Interviewer: Which surface of the target does this nanobody cover?

Designer: A largely hydrophobic, helical patch on a 3'-5' exoribonuclease Rv2179c-like domain-containing protein from Hyphomicrobiales. All structures and binding outcomes here are computed, not measured.

Interviewer: The target sequence, possibly one domain of the protein, is: MAQDTHAVTHVMVDIETLGTAPGSAILSIGAVAFDPFTEVLGEEAEWHISLHSCTAAGLTMDPSTLLWWLEQSDAARAATFKGRGAGNRLLFVLQEFSGWLSSVRSLYAPRIWAHGASFDPILLDAAYRAVGEKAPWDFRDLRDTRTIFDLAGISSLAEYRCANDVHHSALSDAKVQARAVGDAYRLLGLVKPEVAA

The starting nanobody is: QVQLVESGGGLVQAGGSLRLSCAASGFTLSSAFTAWFRRAPGKEREFVAAIRFRTGETFYTDSVKGRFTISRDHAKNTVSLQMNSLRPEDTAVYYCATLDLLDFDSYWGQGTRVTVSA

This is the structural model for those sequences.
């Protein structure tokens, strides 16, 4: 048996972008598989995307974000965009992300979580379309952390951040969000449905 | 040698006009996001207007909309700011700055002074 056919895989996805609207350039994707009923984090991945490949595909950058970067120090821009010429192409990264999702799923379609289901998966969908690909999820499988946090009374993610998290990377943020969803399930008394052996 | 040089500043009476120019040498503006900022005495630098050189798309702060026009010139490798209906509160040092959208390097000019007298 290659995969557990009786369990649905949950995946938290977080992205970093140069804008907030569909069609914005995607700088990175962070993803972590997790089980909200056991609070266990599983496989994780992170990709950095060449900005040039985003603009070549017709993705855009928000003017207010460009103005902000224009005013940052040379050191700050270098720290964020260093390695840009050696970065991975948008099409390649999206294909890798799709392959990774396929590798962590069970026979059932994974549940794709985001902190704002109207943001991360929607902007990713636009990026997939820009390179002639199809996002590997159905909209019905999207899950929004903000709803579960409201129900569980979680108002801050600060307590779910590890002490050694120095920066808000997409992967680090995805892990924080996944831990919080697990805690929300516990606080709400959600129990895993009976699992067949 | 990479340089941005502003020109066109000066003293003008309220209601008058000035045209500022920002010329790039040693690099092309063709892939750049170019903006004008200004700093009035004792105040923080603030955004005025910007243009994406390749597309011609423009952006303005609210206080200058309808009075200022930013434009590009591919042949001269310049960006200009036409300032009409000037007011004393437009008095500032105006800076041209550019952000290359391929590598996110930025360059700033040294500024040109605009004084609007009552």
């Amino acid at each position: 048996m290659a995969q557990d056919t009786h369990a649905v895989t949950h995946v938290m996805v977080d992205i970093e972008t140069l804008g907030t609207a569909p069609g914005s350039a995607i700088l990175s994707i962070g993803a972590v598989a997790f089980d909200p009923f056991t609070e266990v984090l599983g496989e994780e991945a992170e990709w950095h995307i060449s900005l040039h490949s985003c603009t070549a595909a017709g993705l855009t950058m928000d003017p207010s974000t460009l103005l902000w970067w224009l005013e940052q120090s040379d050191a700050a821009r270098a720290a964020t965009f260093k390695g840009r010429g050696a970065g991975n192409r948008l099409l390649f990264v999206l294909q890798e992300f799709s392959g990774w999702l396929s590798s962590v799923r069970s026979l059932y379609a994974p549940r794709i979580w985001a902190h704002g289901a109207s943001f991360d998966p929607i902007l990713l969908d636009a990026a997939y379309r820009a390179v002639g690909e199809k996002a590997p999820w159905d909209f019905r499988d999207l899950r929004d952390t903000r709803t579960i946090f409201d129900l569980a009374g979680i108002s801050s993610l600060a307590e779910y951040r590890c002490a050694n998290d120095v920066h808000h990377s997409a992967l680090s943020d995805a892990k924080v969000q996944a831990r919080a969803v697990g805690d929300a399930y516990r606080l709400l008394g959600l129990v895993k449905p009976e699992v067949a052996a | 040698q990479v340089q941005l040089v502003e020109s066109g500043g000066g003293l003008v009476q309220a209601g008058g006009s000035l045209r500022l120019s920002c010329a790039a040498s040693g690099f092309t503006l063709s892939s750049a996001f170019t903006a004008w900022f200004r700093r009035a005495p004792g105040k923080e630098r603030e955004f005025v207007a910007a243009i994406r050189f390749r597309t011609g798309e423009t952006f303005y702060t609210d206080s200058v909309k309808g009075r200022f026009t930013i434009s590009r010139d591919h042949a001269k490798n310049t960006v200009s700011l036409q300032m009409n209906s000037l007011r004393p509160e437009d008095t500032a040092v105006y800076y041209c700055a550019t952000l290359d959208l391929l590598d996110f390097d930025s360059y700033w000019g040294q500024g040109t002074r605009v004084t609007v007298s009552a």

Numbering runs sequentially along each chain, with no antibody scheme, and the reference is the best design so far. What would you anticipate from changing the binder's Phe33 to Met and Ala97 to Phe?

Designer: Phe33, in the CDR1 loop, rests on target Leu66 and Leu67, and Ala97, in CDR3, on Leu70. The prediction is a large decline, with no reliable placement of the binder. The new ring may be too bulky, but either change could be responsible.

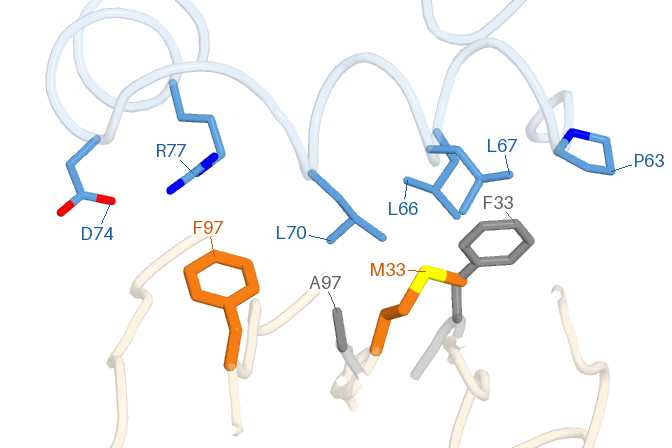
Phe33 to Met and Ala97 to Phe near target Leu66, Leu67 and Leu70, with old side chains gray, new ones orange and target residues blue. The close-ups each come from a single predicted structure, whose polar contacts are dashed; the text goes by what most predictions agree on, which may be fewer bonds.

Interviewer: What's the outcome of Phe104 to Leu in CDR3?

Designer: The ring touches target Leu18, Leu51, Met61, Leu66, Trp69 and Phe81, and its backbone hydrogen-bonds to Arg77. Predicted binding falls. Leucine keeps only Leu51 and Phe81, probably because it cannot span the same surface, and binder Arg45 loses its salt bridge to target Glu71.

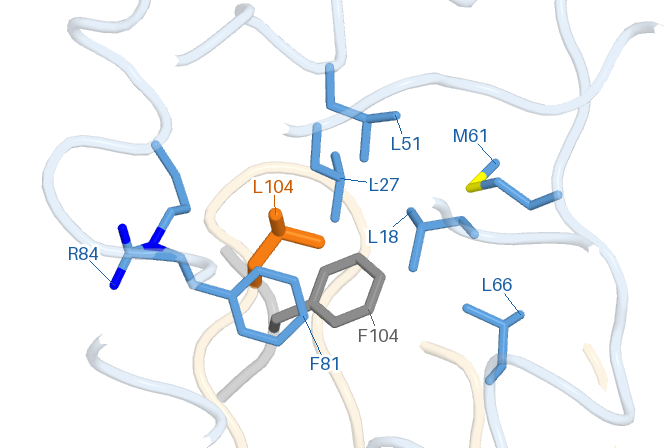
Phe104 to Leu, with target Leu18, Leu51, Met61 and Phe81.

Interviewer: Does Arg52 to Ser undermine what the reference does well?

Designer: This CDR2 arginine hydrogen-bonds to the backbone of target Met61, and in the prediction the variant keeps pace. Serine makes no lasting contact, which suggests that bond is worth little. The reference stays.

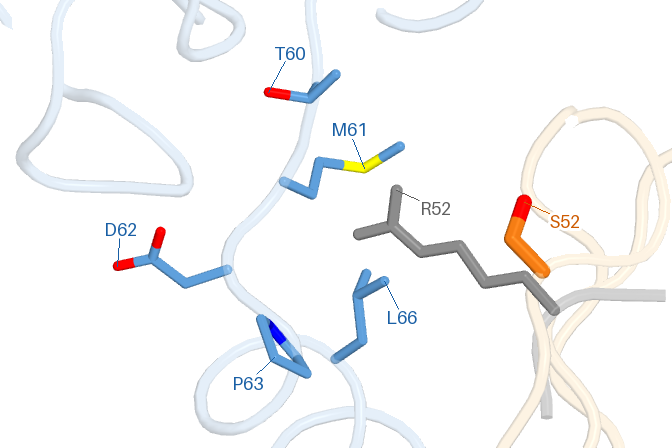
Arg52 to Ser beside target Met61, Pro63 and Leu66.

Interviewer: Do Arg52 to Asp, Leu101 to Asp and Leu102 to Asn make it bind better?

Designer: Besides Arg52's bond, CDR3's Leu101 lies against target Met61 and Leu66, while Leu102 grazes His52. No, computed binding is far worse, and no dependable complex emerges. Burying a charge where Leu101 sits is a plausible cost, though it isn't tested alone.

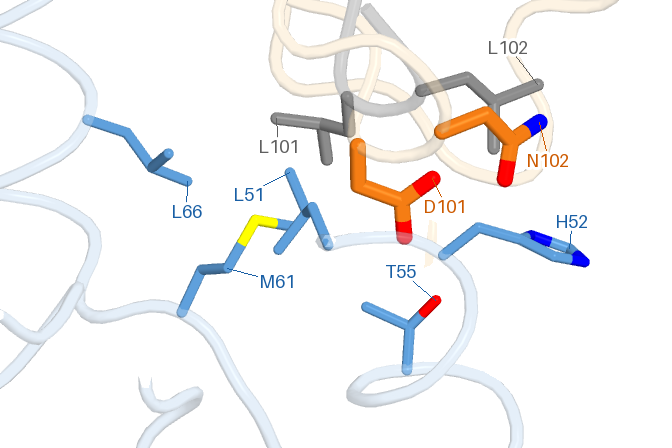
Leu101 to Asp and Leu102 to Asn near target His52, Met61 and Leu66.

Interviewer: Would Phe59 to Asn with Leu101 to Phe strengthen the grip?

Designer: Phe59, in CDR2, covers target Pro63, and Leu101 meets Met61 and Leu66. Yes, predicted binding strengthens, and this becomes the reference. Asn59 still touches Pro63, while Phe101 adds target Leu51 to its partners. The larger ring may fill that hydrophobic patch better, but the changes come together and neighbouring contacts also rearrange.

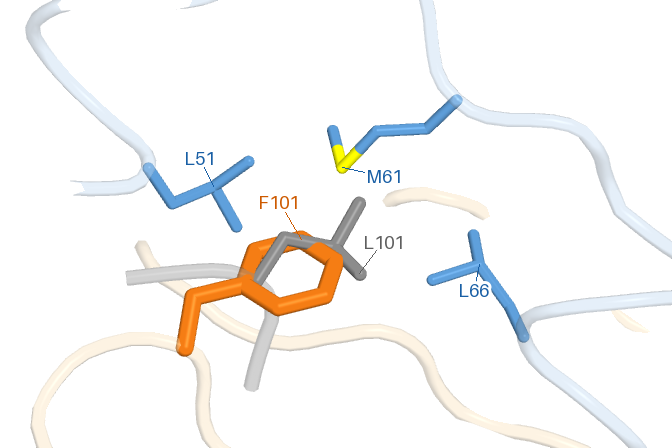
Leu101 to Phe, with target Leu51, Met61 and Leu66.

Interviewer: If a Phe104 to Val variant were built, would it beat that reference?

Designer: Phe104 now contacts target Leu18, Leu27, Trp69, Arg77 and Phe81. The variant is expected to fall far short, with no trustworthy bound arrangement. Valine presumably lacks the reach to replace those contacts and has no polar group to make others.

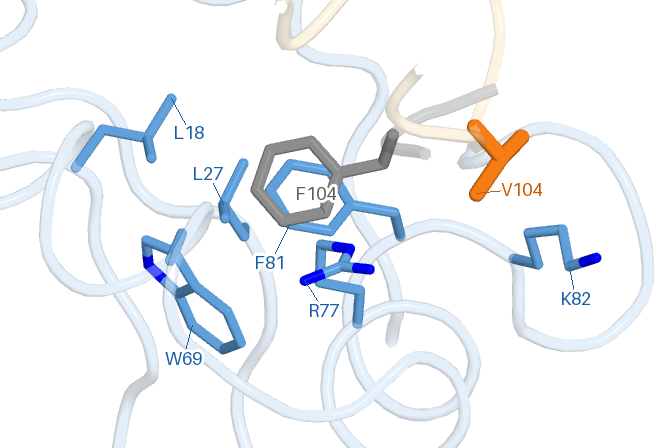
Phe104 to Val among target Leu18, Leu27, Trp69, Arg77 and Phe81.

Interviewer: What would you anticipate from Arg52 to Ile?

Designer: Arg52 now simply leans on target Met61. Essentially no change is predicted, so arginine stays. Isoleucine touches Met61, Pro63 and Leu66, but the binder's Arg45 salt bridge and some Phe104 packing disappear, perhaps cancelling the gain.

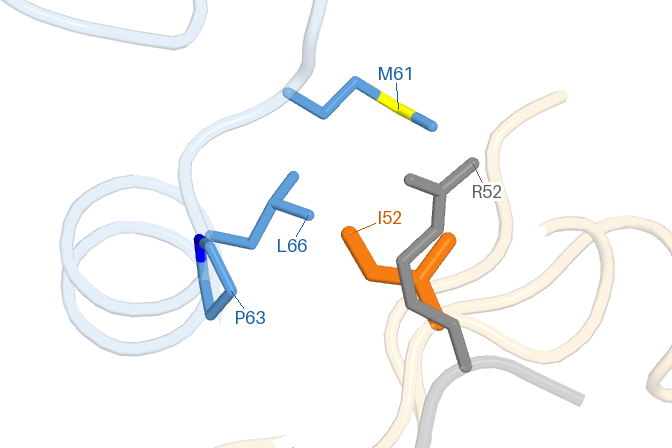
Arg52 to Ile beside target Met61, Pro63 and Leu66.

Interviewer: What's the outcome of Phe33 to Ile with Leu102 to Trp?

Designer: Phe33 spans target Leu66, Leu67 and Leu70, while Leu102 only brushes Phe81 and Arg84. Modelled binding drops sharply. Ile33 misses Leu70, Trp102 settles on target His52, and binder Asn59 leaves Pro63. Thinner coverage of the helix may be the cost, though the tryptophan could contribute.

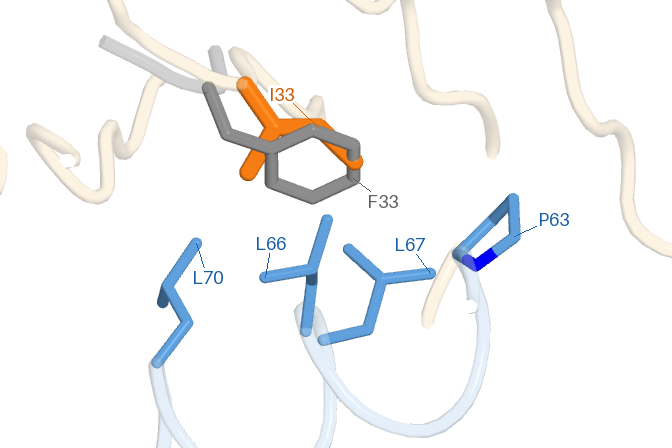
Phe33 to Ile, with target Pro63, Leu66, Leu67 and Leu70.

Interviewer: Does Phe104 to Glu undermine the reference?

Designer: It replaces the ring lying against target Leu18, Leu27, Trp69, Arg77 and Phe81. No, predicted binding improves, and Glu104 is carried forward. It takes a different site, packing against target Leu51 and Gly83. Its side chain hydrogen-bonds to Leu51's backbone, and its backbone to Gly83's. Binder Asp103 also gains a backbone bond with target Arg84. These bonds seem to repay the lost ring by fastening CDR3 to a target loop.

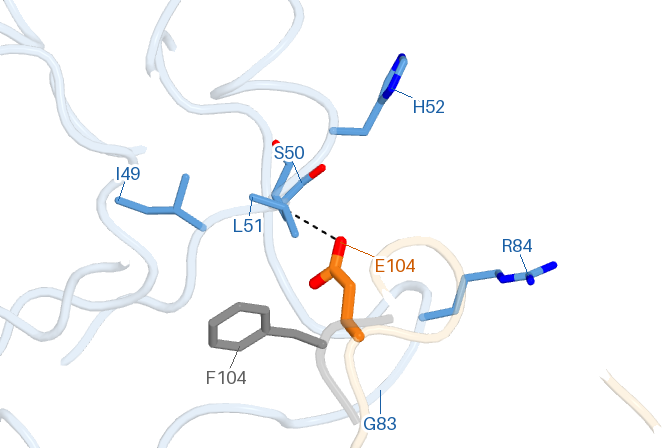
Phe104 to Glu near target Leu51, Gly83 and Arg84, with the old binder laid onto the new pose.

Interviewer: Do Arg52 to His, Ala97 to Leu and Glu104 to Val make it bind better?

Designer: Arg52 hardly reaches target Met61, Ala97 touches Leu70, and Glu104 holds Leu51 and Gly83. No, computed binding is far worse. The binder shifts, His52 and Leu97 find no steady partner, and Val104 rests on target Arg84. Losing the glutamate's bonds and crowding position 97 are both plausible causes.

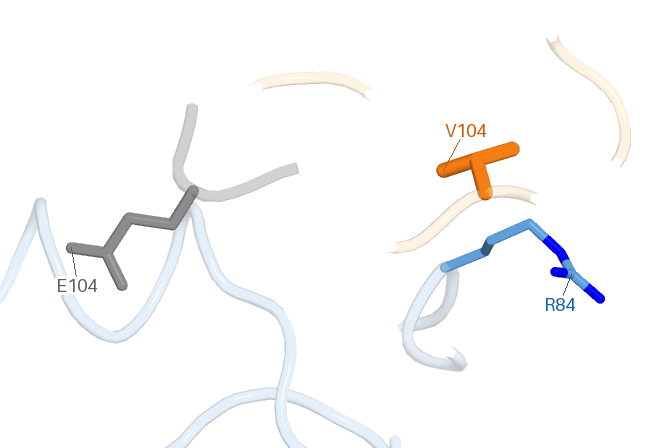
Glu104 to Val near target Arg84, with the old binder overlaid on the new pose.

Interviewer: Would Phe33 to Trp, Arg52 to Val and Leu99 to Met strengthen the grip?

Designer: Phe33 covers target Pro63, Leu66, Leu67 and Leu70, Arg52 skims Met61, and CDR3's Leu99 meets Leu66, Leu70 and Phe81. No, the predicted grip weakens greatly. Trp33 loses Pro63, Met99 loses Leu66, and Val52 has no stable contact. The new shapes may fit the helix less closely, despite being hydrophobic.

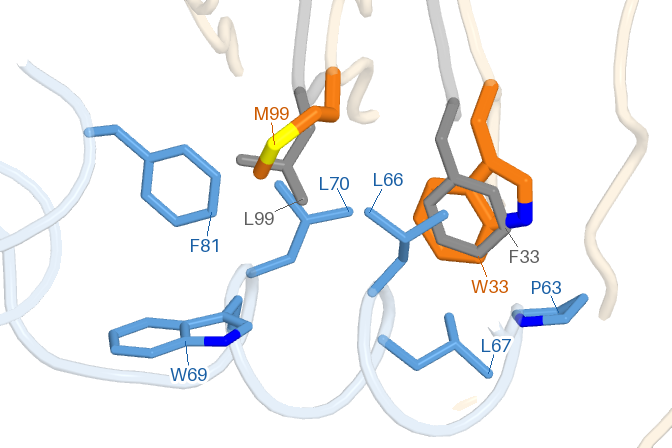
Phe33 to Trp and Leu99 to Met, with target Pro63, Leu66, Leu70 and Phe81.

Interviewer: Would a variant with Phe101 to Leu, Asp103 to Leu and Ser106 to Ala beat the reference?

Designer: In CDR3, Phe101 touches target Leu51, Met61 and Leu66, Asp103 has a salt bridge and backbone bond with Arg84, and Ser106 hydrogen-bonds to Arg77. It is expected to fall far short. Leu101 misses Leu66, while Leu103 and Ala106 merely rest against the arginines, which probably prefer polar partners.

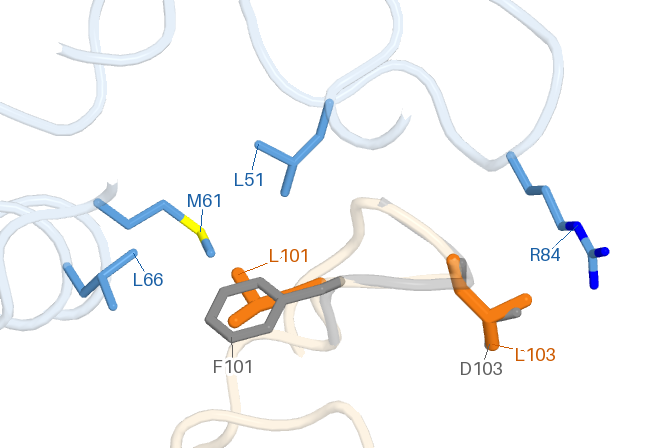
Phe101 to Leu and Asp103 to Leu, with target Leu51, Met61, Leu66 and Arg84.

Interviewer: What would you anticipate from Arg52 to Phe, Thr55 to Ser and Asp103 to Glu?

Designer: Arg52 grazes target Met61, CDR2's Thr55 has no steady contact, and Asp103 pairs with Arg84. The prediction is an improvement, and all three enter the reference. Phe52 covers target Pro63 and Leu66, Ser55 stays unengaged, and Glu103 keeps both links to Arg84 while also packing against it. Framework Trp108 gains a hydrogen bond to target Leu70's backbone. The added packing may explain it, though no single change can take the credit.

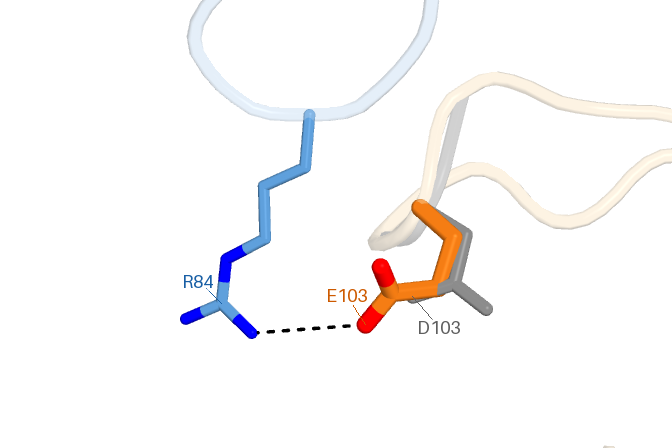
Asp103 to Glu beside target Arg84.

Interviewer: What's the outcome of Glu104 to Leu?

Designer: Glu104 still bonds to target Leu51 and Gly83. Predicted binding falls steeply. Leucine instead touches target Phe81 and bonds to Arg77 through its backbone, while binder Glu103 loses its backbone bond to Arg84. As a lone change, it supports the idea that glutamate anchors this stretch of CDR3.

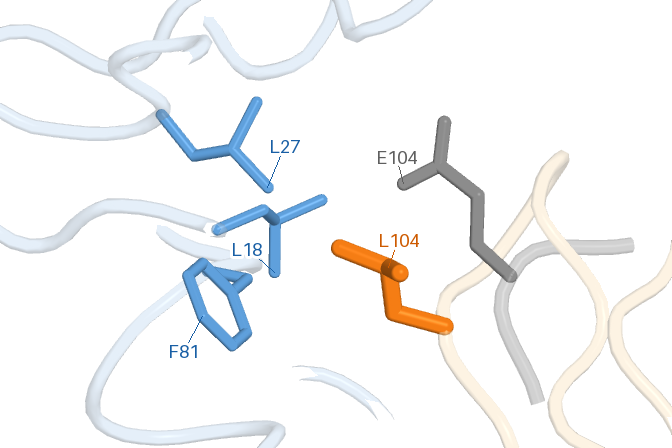
Glu104 to Leu near target Leu18, Leu27 and Phe81, with the old binder overlaid on the new pose.

Interviewer: Do Leu99 to Tyr and Glu103 to Tyr undermine the reference?

Designer: Leu99 sits against target Leu66, Leu70 and Phe81, and Glu103 holds Arg84. Yes, severely, in the prediction. Tyr99 keeps Phe81 but trades the helix leucines for Leu51, Tyr103 scarcely reaches Arg84, and binder Glu104 loses its backbone bond with Gly83. Added bulk and lost charge probably unsettle the loop.

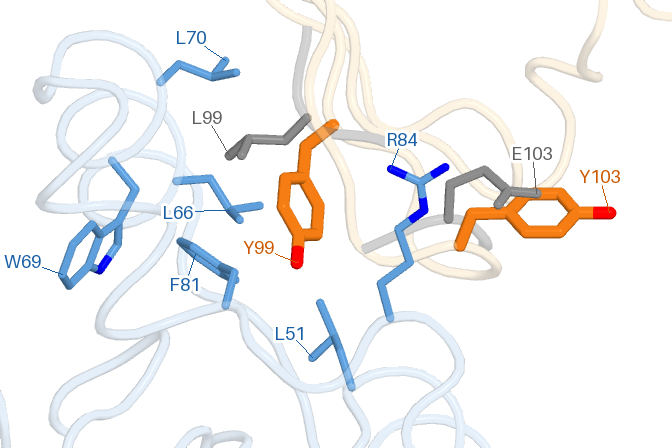
Leu99 to Tyr and Glu103 to Tyr, with target Leu51, Leu66, Leu70, Phe81 and Arg84.

Interviewer: Would Phe52 to Tyr, Thr98 to Leu and Phe101 to Met strengthen the grip?

Designer: Phe52 covers target Pro63 and Leu66, CDR3's Thr98 brushes Leu70, and Phe101 meets Leu51, Met61 and Leu66. No, the modelled grip is far weaker. Tyr52 only skims Met61, and binder Asn59, Ala97 and Trp108 lose contacts along the helix, which may be the cost. Leu98 and Met101 keep the same partners, so contacts don't reveal their part.

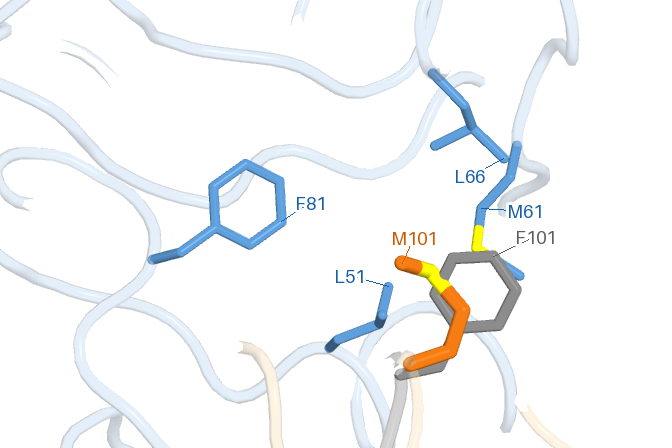
Phe101 to Met, with target Leu51, Met61, Leu66 and Phe81.

Interviewer: Which design comes out best overall?

Designer: The one carrying Arg52 to Phe, Thr55 to Ser, Phe59 to Asn, Leu101 to Phe, Asp103 to Glu and Phe104 to Glu. It is predicted to bind far better than the start, with a confidently modelled interface. Its sequence is: QVQLVESGGGLVQAGGSLRLSCAASGFTLSSAFTAWFRRAPGKEREFVAAIFFRSGETNYTDSVKGRFTISRDHAKNTVSLQMNSLRPEDTAVYYCATLDFLEEDSYWGQGTRVTVSA

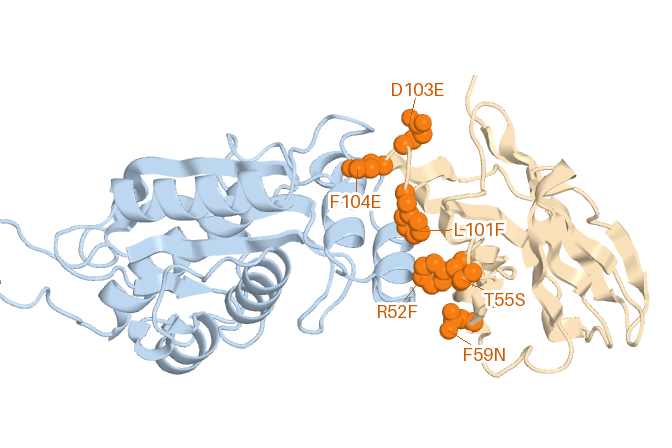
The final complex, with the target pale blue, the binder pale orange and side chains that differ from the start as orange spheres.

Interviewer: So what does this target want from a binder?

Designer: The predictions favor closely fitted hydrophobic cover over the target helix from Pro63 to Leu70. The binder supplies it through Phe33, Phe52, a small Ala97 and Leu99, backed by framework Phe37, Phe47 and Trp108, with Phe101 reaching across to target Leu51 and Met61. Beside that patch they favor polar anchors: an acidic residue at 103 for target Arg84, Glu104 for the backbones of Leu51 and Gly83, and Ser106 for Arg77.

The clearest things to avoid are leucine and valine at binder position 104. Less certainly, since those changes come in groups, the predictions discourage enlarging Ala97, replacing Phe33 or Leu99, putting a charge at 101 and removing the charge at 103.